Client: The target is a MecI family transcriptional regulator from an Actinomycetota bacterium.

Target sequence: MAREPVLESAVMATLWDTSVWMTPGDMQPRLPGDLALTTVGTVMSRLWRKGLLIRQKRGRAYEYRPAESREEYTAQRMSEILTAAREPSVALHRFIELLPHRDRRNLRRALEREDS

Starting antibody Fv, with heavy (HC) and light (LC) chains each numbered sequentially: VH: DVQLQESGPSLVKPSQTLSLTCSVTGDSISSNPVSWIRKFPGNRLEYMGYVDDDDNTLYNPSLKSRISITRDTSKNQYYLDLNSVTTEDTATYYCANNALKYWGQGTLVTVSA VL: DIVLTQSPATLSVTPGNSVSLSCRASQSVDTDLHWYQQKSHESPRLLIKYASTRESGIPSRFRGRGRGTRFRLSINSVETEDFGMYFCQQAYSDLWTFGGGTKLEIK

Co-folded model of the target and the binder:
């Protein structure tokens, strides 16, 4: 029980960190412990069935990638934190005040594209 | 983006085989398993099973002897066959993809003599 | 099979009030628990994935929480378009199962 969530998390983190398609063979040496290839394959197939990974064939094996980028996941988490605040507008204003100048400029440019 | 659409007969007689088709269009790189789910009168949902792009299947044990889920890769179509139906199989049948994020519109199948 | 028990079966609410829907699992499903909304004549719509993550396009008034065997879906300030059926679904086991649903209706 607890081992599978830990292993699933390690697979996801590795895929986000490398940003490339990986087979179970590519993944196996990057995981802690002495895991059988079939165990790694089973975990990755499970994550794919759950919709956390997408896959495609490479030769006779599947290669996998996250269905969402780490940035897409991060944006979702940020949105959840903001909307859980007692006063989201106030929280947003305070967050903007904390941004470095570069990030405030990038935000302004992104908002201008939304108005197109 | 994935679109799914169920098709097939709306009326089936008891003891016959219910056969439905799920036609899938959209991003082929999201080749998730296609699942079949049904909703009975009274709003109870039942997961029936899936088939994946290697023809691996999983069937709900309550249906195991009666259900077959297959596919035709050239048509990007998925098929549900449910044998020996009774009136208790009357339901709205859905196909779904991507861990049940994308659903077809559903098709009501009535089993009646 | 992992049995999901939803309560209450029916929840009557005046628009503008907040509600909480319960889903209990017969055994731990960790966070592999999802919430769907289904309105009359529509297909189920994924609202919350993995217990707490809102699906893209879902209004912020919908919030999920829970882990293990107890889960809740909260709707703050219910709007008229929120009335309909709500289902929880687990993806922890190989055989996925749904709860019996909660009907959210106007008081």
């Amino acid at each position: 029980m607890a081992r599978e969530p830990v292993l699933e998390s390690a697979v996801m983190a590795t895929l986000w960190d490398t940003s490339v398609w990986m087979t179970p063979g590519d993944m196996q040496p990057r995981l802690p412990g002495d895991l059988a290839l079939t165990t790694v394959g089973t975990v990755m197939s499970r994550l794919w069935r759950k919709g956390l990974l997408i896959r495609q064939k490479r030769g006779r094996a599947y290669e996998y990638r996250p269905a969402e980028s780490r940035e897409e996941y991060t944006a979702q988490r940020m949105s959840e934190i903001l909307t859980a605040a007692r006063e989201p507008s106030v929280a947003l204003h305070r967050f903007i005040e904390l941004l470095p100048h570069r990030d405030r400029r990038n935000l302004r440019r992104a908002l201008e594209r939304e108005d197109s | 983006d994935v679109q799914l659409q169920e098709s097939g007969p709306s009326l089936v007689k008891p003891s016959q085989t219910l056969s439905l088709t799920c036609s899938v269009t959209g991003d082929s790189i999201s080749s998730n398993p296609v699942s079949w789910i049904r909703k009975f009168p009274g709003n109870r949902l039942e997961y029936m099973g899936y088939v994946d792009d290697d023809d691996n299947t999983l069937y709900n044990p309550s249906l195991k002897s009666r259900i077959s889920i297959t596919r035709d890769t050239s048509k990007n179509q998925y098929y549900l066959d449910l044998n020996s139906v009774t009136t208790e199989d009357t339901a709205t049948y859905y196909c779904a993809n991507n861990a049940l994020k994308y659903w077809g519109q559903g098709t009501l199948v009535t089993v009646s003599a | 099979d992992i049995v999901l028990t939803q309560s209450p079966a029916t929840l009557s609410v005046t628009p503008g009030n907040s509600v909480s829907l319960s889903c209990r699992a017969s055994q731990s499903v960790d966070t592999d628990l999802h919430w769907y909304q289904q309105k009359s004549h529509e297909s189920p719509r994924l609202l919350i994935k993995y217990a707490s993550t809102r699906e893209s396009g879902i209004p912020s008034r919908f919030r999920g929480r829970g882990r293990g065997t107890r889960f809740r879906l909260s709707i703050n300030s219910v709007e008229t378009e929120d009335f309909g059926m709500y289902f929880c679904q687990q993806a922890y086991s190989d055989l996925w199962t749904f709860g019996g649903g909660t009907k959210l209706e106007i008081k």

Consultant: All structures and binding effects here are computed rather than measured.

Client: My colleague thinks HC Ser31Gly/LC Asp32Thr binds more poorly than the starting baseline. Is that true?

Consultant: Yes, it is predicted to be far worse, with no reliable binding mode. HC Ser31 in CDR-H1 only grazes target Trp48 and Arg55, while LC Asp32 in CDR-L1 forms a salt bridge with target Lys50. Losing that charge pair may hurt, as may glycine's flexibility, but the edits cannot be separated.

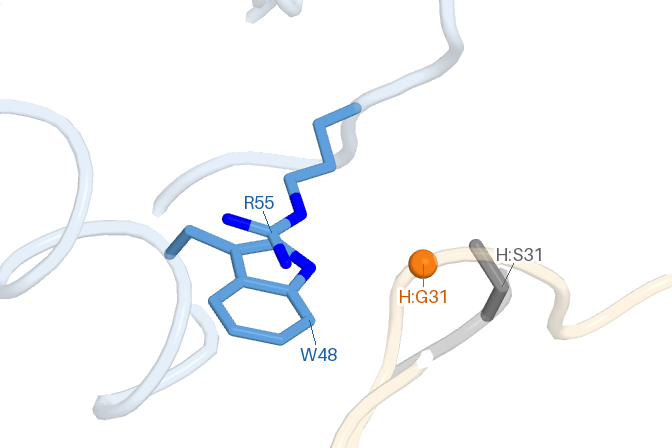
HC Ser31Gly overlaid on the baseline pose near target Trp48 and Arg55, with the old side chain gray, the new orange and target residues blue. Dashes in these pictures mark polar contacts in a single prediction; some don't hold up in repeat predictions, and the text doesn't count them.

Client: I'm planning to introduce HC Pro33Gln. What happens to binding?

Consultant: Predicted binding increases, and this mutant becomes the baseline. Proline in CDR-H1 rests against target Trp48, whereas the longer glutamine also reaches Arg49 on the same helix. Neighboring HC Asn32 now packs against Trp48 too, so fuller coverage of the helix may explain the gain.

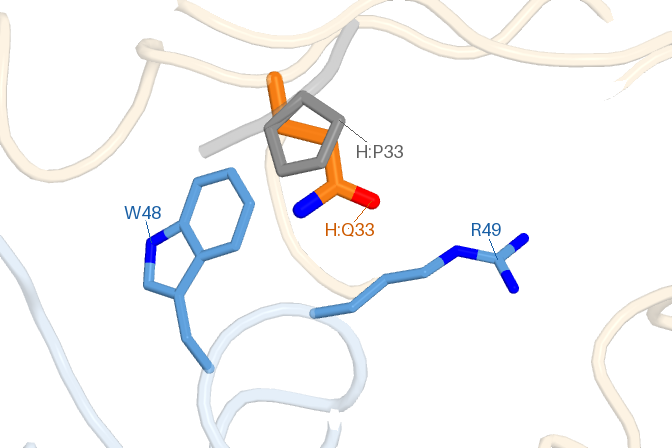
HC Pro33Gln beside target Trp48 and Arg49.

Client: Pick the word for HC Asn32Gly/LC Trp96Asp: stronger or weaker?

Consultant: Much weaker in the prediction, which finds no convincing complex. HC Asn32 lies against target Trp48 and hydrogen-bonds to the Arg55 backbone, and LC Trp96 in CDR-L3 lies against target Arg49. Aspartate could pair with arginine, but it lacks the ring's broad surface. Either edit could be responsible.

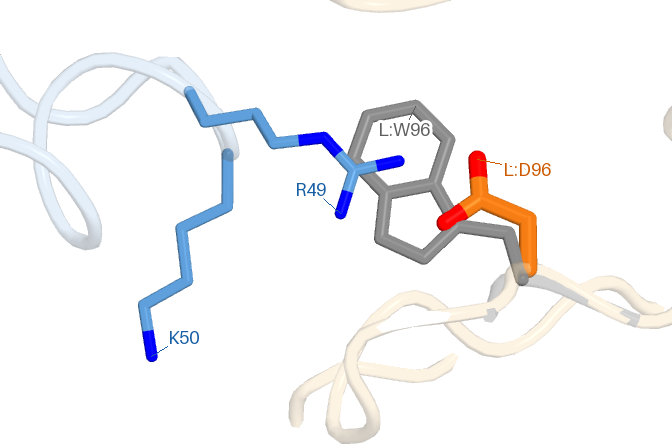
LC Trp96Asp overlaid on the baseline pose near target Arg49 and Lys50.

Client: Is HC Asn32Val worth synthesizing for tighter binding?

Consultant: No, it is predicted to bind worse. Valine only brushes target Trp48, and its side chain cannot replace asparagine's hydrogen bond to the Arg55 backbone. HC Ser30 picks up a bond to that backbone, apparently without making up the loss.

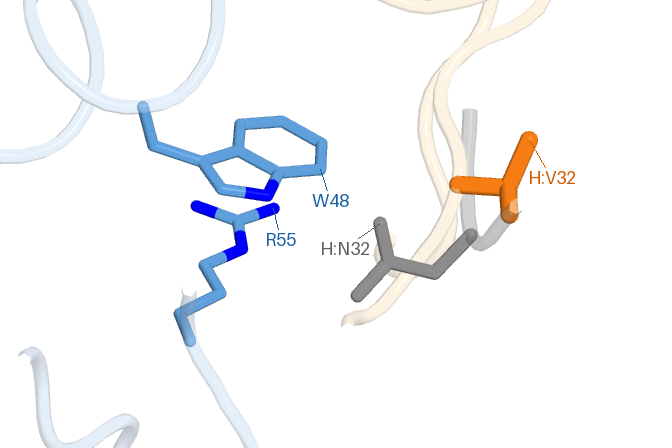
HC Asn32Val beside target Trp48 and Arg55.

Client: My colleague expects HC Asn32Thr to fall below the baseline. Do you agree?

Consultant: Yes, the prediction is weaker binding. Threonine is polar, yet it too loses the bond to target Arg55 and most contact with Trp48. Both valine and threonine branch close to the backbone, so this site probably needs asparagine's shape and reach.

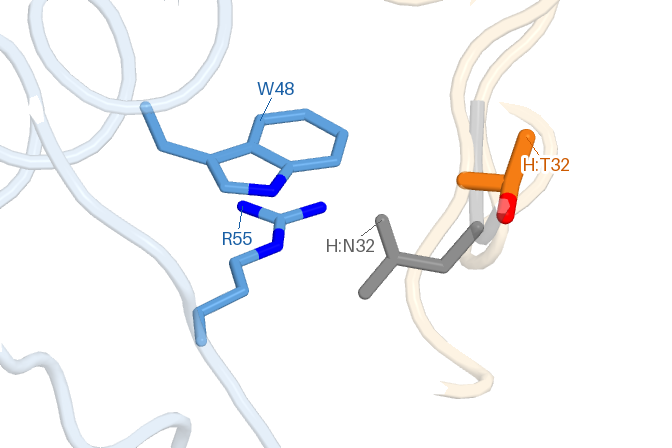
HC Asn32Thr beside target Trp48 and Arg55.

Client: What happens if I introduce HC Asp53Ser?

Consultant: Predicted binding drops sharply, leaving no dependable placement on the target. This CDR-H2 aspartate forms a salt bridge with target Arg55 and both hydrogen-bonds to and packs against Tyr62. Serine, shorter and uncharged, probably cannot anchor the loop to these strand residues.

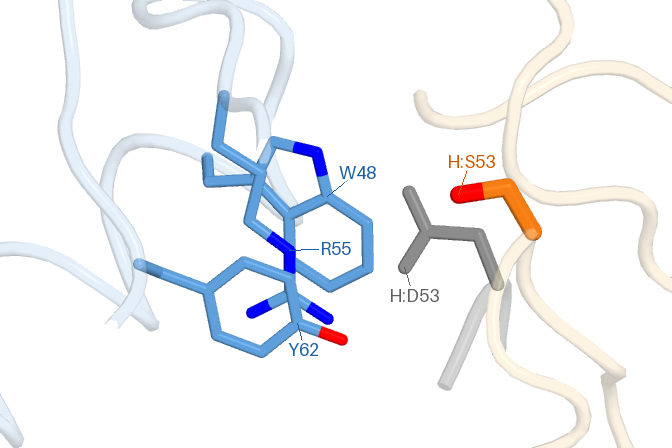
HC Asp53Ser near target Trp48, Arg55 and Tyr62.

Client: Stronger or weaker for HC Tyr50Phe/LC Ser52Thr?

Consultant: Stronger, as modelled, so both edits enter the baseline. HC position 50 in CDR-H2 packs against target Arg49 with or without its hydroxyl. In CDR-L2, serine only skims target Arg77 and Glu80, while threonine packs against Glu80 and hydrogen-bonds to it. That may help, though neither edit can take the credit alone.

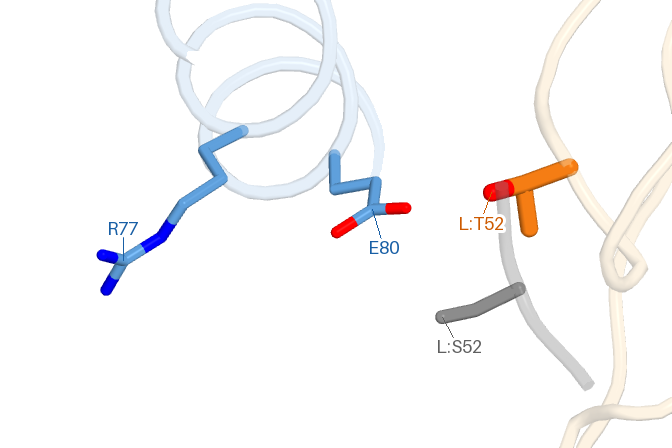
LC Ser52Thr beside target Arg77 and Glu80.

Client: Is HC Ala99Met/LC Tyr50Ala worth making?

Consultant: No, it is expected to bind far worse. Methionine in CDR-H3 packs against target Lys50 and Gly51, which alanine only grazes. In CDR-L2, however, shrinking the tyrosine removes its packing against target Leu52 and its hydrogen bond to the Lys50 backbone. The missing ring is a plausible cause, but methionine may contribute.

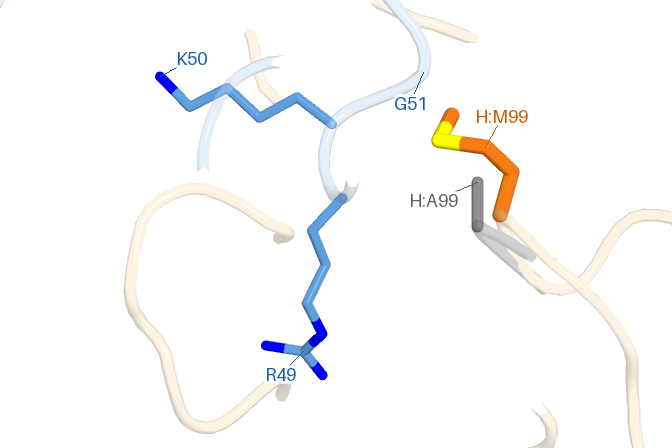
HC Ala99Met beside target Arg49, Lys50 and Gly51.

Client: Is my colleague right that reverting with HC Gln33Pro weakens binding?

Consultant: Yes, according to the prediction. In this baseline, glutamine packs against target Trp48 and Arg49 and hydrogen-bonds to the Trp48 backbone. Proline keeps only the Trp48 packing, which again suggests value in spanning both residues.

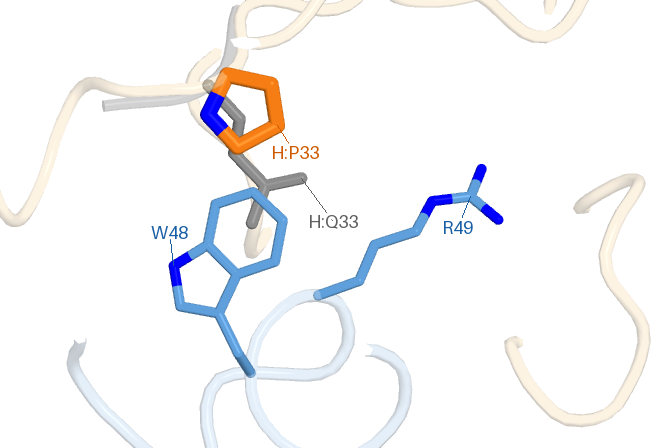
HC Gln33Pro beside target Trp48 and Arg49.

Client: I'm considering HC Asn98Arg. What does binding do?

Consultant: It falls steeply in the model, and no credible complex emerges. This CDR-H3 asparagine has only marginal contact with target Trp48, so lost contacts explain little. A long, positive side chain may crowd the site or be repelled by target Arg49 and Lys50.

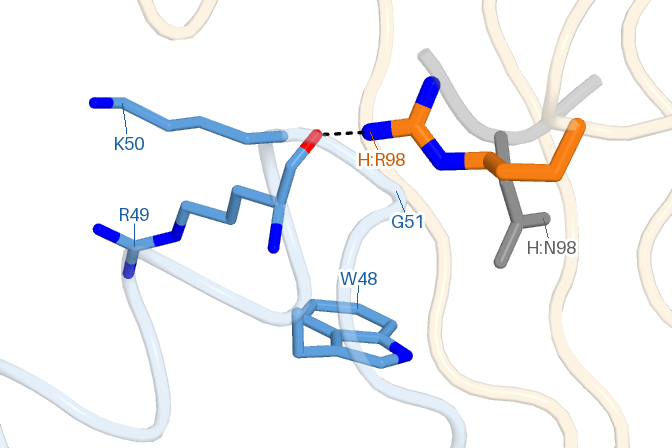
HC Asn98Arg near target Trp48, Arg49, Lys50 and Gly51.

Client: Which word fits LC Tyr50Ile, stronger or weaker?

Consultant: Weaker, by a large predicted margin. Isoleucine packs against target Lys50 and Leu52 but lacks tyrosine's bond to the Lys50 backbone. HC Asp52 and Asp53 also lose their packing against target Trp48, so replacing a flat ring with a branched chain may disturb the wider fit.

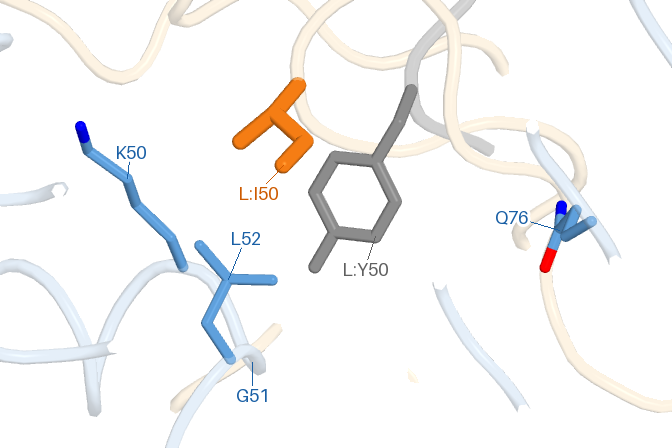
LC Tyr50Ile near target Lys50, Gly51, Leu52 and Gln76.

Client: Should I synthesize HC Asp54Ser for tighter binding?

Consultant: Probably not, as predicted binding is about unchanged and the baseline stays. This CDR-H2 position trades a salt bridge with target Lys57 and packing against Tyr62 for a hydrogen bond to Tyr62. Its charge seems more dispensable than that of HC Asp53.

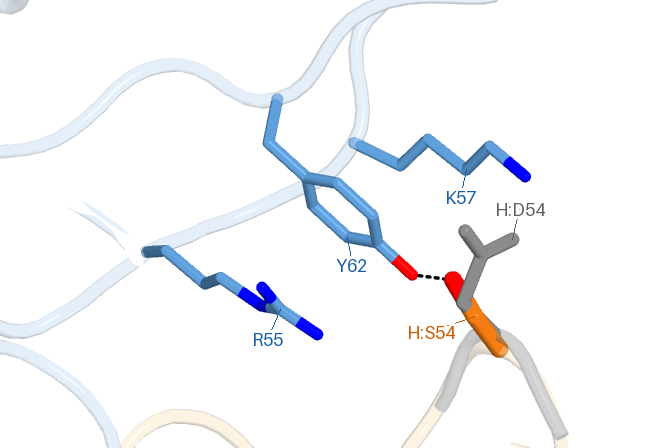
HC Asp54Ser near target Arg55, Lys57 and Tyr62.

Client: My colleague suspects HC Gln33Met binds more poorly than the baseline. What is your opinion?

Consultant: The prediction supports your colleague. Methionine still packs against target Trp48 and Arg49, but loses the hydrogen bond to the Trp48 backbone, and HC Asp53 slips off that tryptophan. Reaching both residues is apparently not enough by itself.

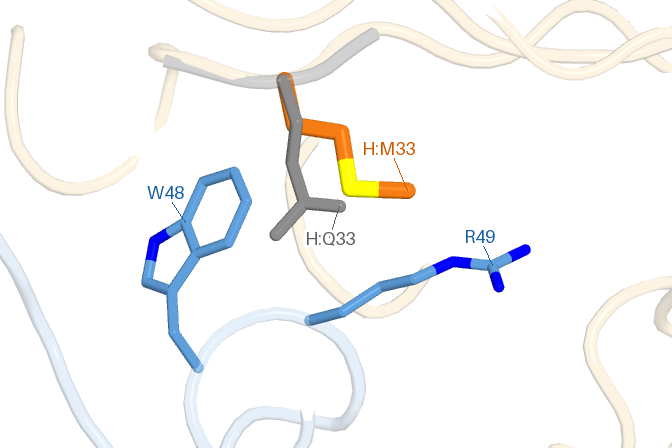
HC Gln33Met beside target Trp48 and Arg49.

Client: What happens to binding with LC Tyr50His/LC Asp94Leu?

Consultant: It decreases in the model. Histidine keeps the packing against target Leu52 and gains a backbone-mediated bond to Gln76, but loses the bond to Lys50. Leucine in CDR-L3 preserves the hydrogen bond from its backbone to target Arg49 while removing a negative charge nearby. The smaller, more polar ring or the lost charge could be at fault.

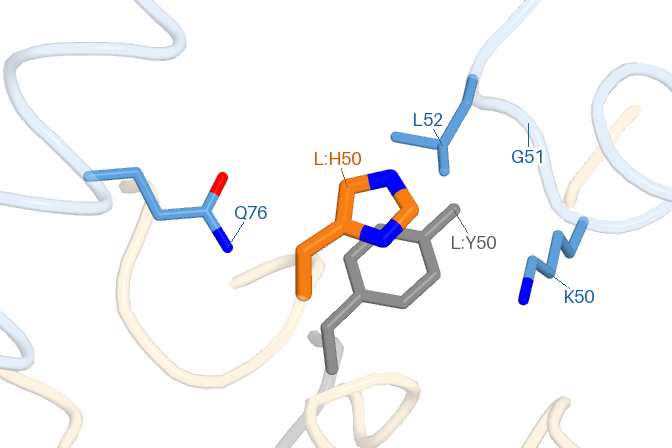
LC Tyr50His near target Lys50, Gly51, Leu52 and Gln76.

Client: Is HC Ala99Ser/LC Ser93Gln stronger or weaker?

Consultant: Weaker, as computed. HC Ala99 only skims target Arg49, Lys50 and Gly51, and LC Ser93 in CDR-L3 skims Arg49. Neither replacement makes a lasting contact. HC Ile29 also loses target Trp21 and Arg55, but the contacts give no clear cause.

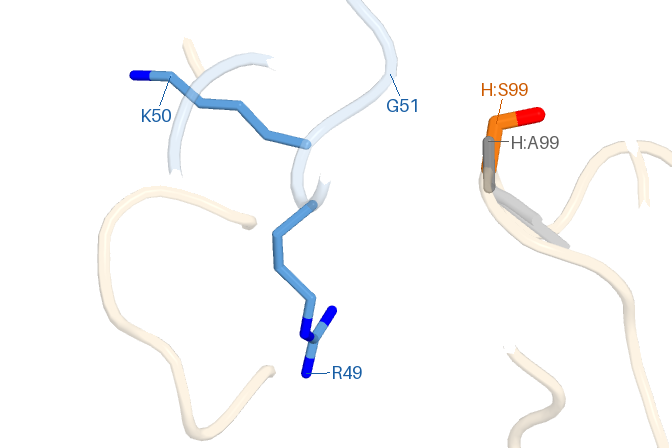
HC Ala99Ser near target Arg49, Lys50 and Gly51.

Client: Would HC Gln33Leu be worth synthesizing?

Consultant: Probably not, since predicted binding is comparable, so glutamine stays. Leucine packs against target Trp48 and Arg49 without glutamine's hydrogen bond. New bonds from HC Ser31, Asn98 and Ala99 to the target backbone may compensate, although HC Ile29 loses contacts. That glutamine bond therefore seems replaceable and cannot fully explain methionine's result.

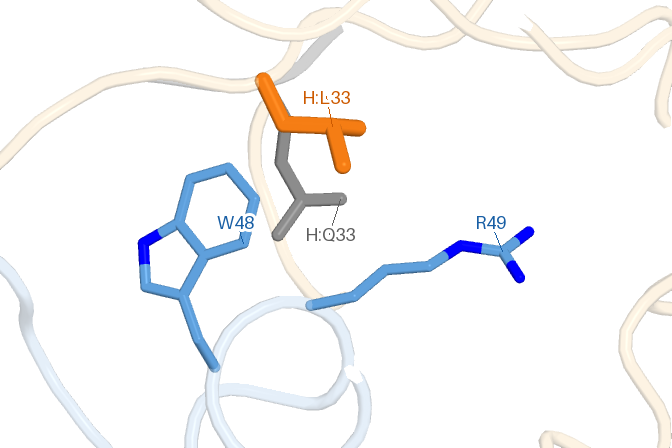
HC Gln33Leu beside target Trp48 and Arg49.

Client: My colleague thinks LC Tyr50Phe binds more poorly than the baseline. Is that so?

Consultant: No, it is predicted to bind more strongly and becomes the baseline. Phenylalanine gives up the bond to the target's Lys50 backbone but packs against both Lys50 and Leu52, while LC Tyr92 gains contacts with target Arg3. Isoleucine touches the same pair and fares much worse, so the flat aromatic ring probably matters more than the hydroxyl.

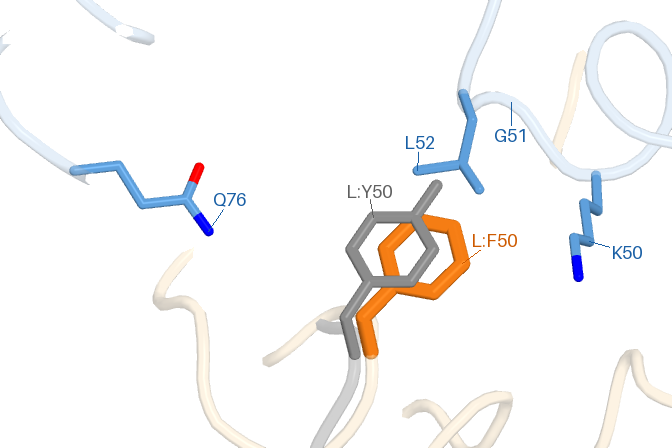
LC Tyr50Phe near target Lys50, Gly51, Leu52 and Gln76.

Client: Which design is best overall?

Consultant: The one carrying HC Pro33Gln/HC Tyr50Phe/LC Tyr50Phe/LC Ser52Thr. It is predicted to bind far better than the start, with moderate confidence in the modelled interface.

Its sequence is: VH: DVQLQESGPSLVKPSQTLSLTCSVTGDSISSNQVSWIRKFPGNRLEYMGFVDDDDNTLYNPSLKSRISITRDTSKNQYYLDLNSVTTEDTATYYCANNALKYWGQGTLVTVSA VL: DIVLTQSPATLSVTPGNSVSLSCRASQSVDTDLHWYQQKSHESPRLLIKFATTRESGIPSRFRGRGRGTRFRLSINSVETEDFGMYFCQQAYSDLWTFGGGTKLEIK

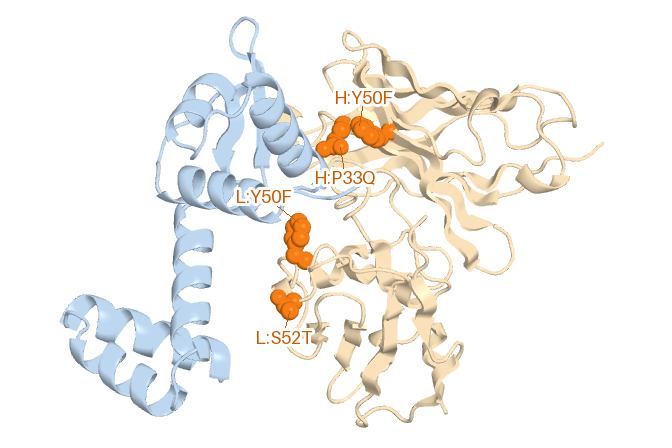
The final complex, with the target pale blue, the binder pale orange and side chains that differ from the start as orange spheres.

Client: What does this target want from a binder?

Consultant: The predictions favor close coverage of the target's helical Trp48, Arg49 and Lys50. That means asparagine at HC 32, glutamine or leucine at HC 33, and aromatic rings at HC 50 and LC 96 against Arg49. At LC 50, they favor phenylalanine against target Lys50 and Leu52.

They also favor well-placed negative charge, most clearly HC Asp53 against target Arg55 and Tyr62, and possibly LC Asp32 against target Lys50 and Arg3. HC 54 tolerates serine. The evidence for LC 32, LC 52, LC 96 and HC 50 comes only from paired edits.

They disfavor valine or threonine at HC 32, proline or methionine at HC 33, serine at HC 53, arginine at HC 98, and isoleucine in place of the ring at LC 50.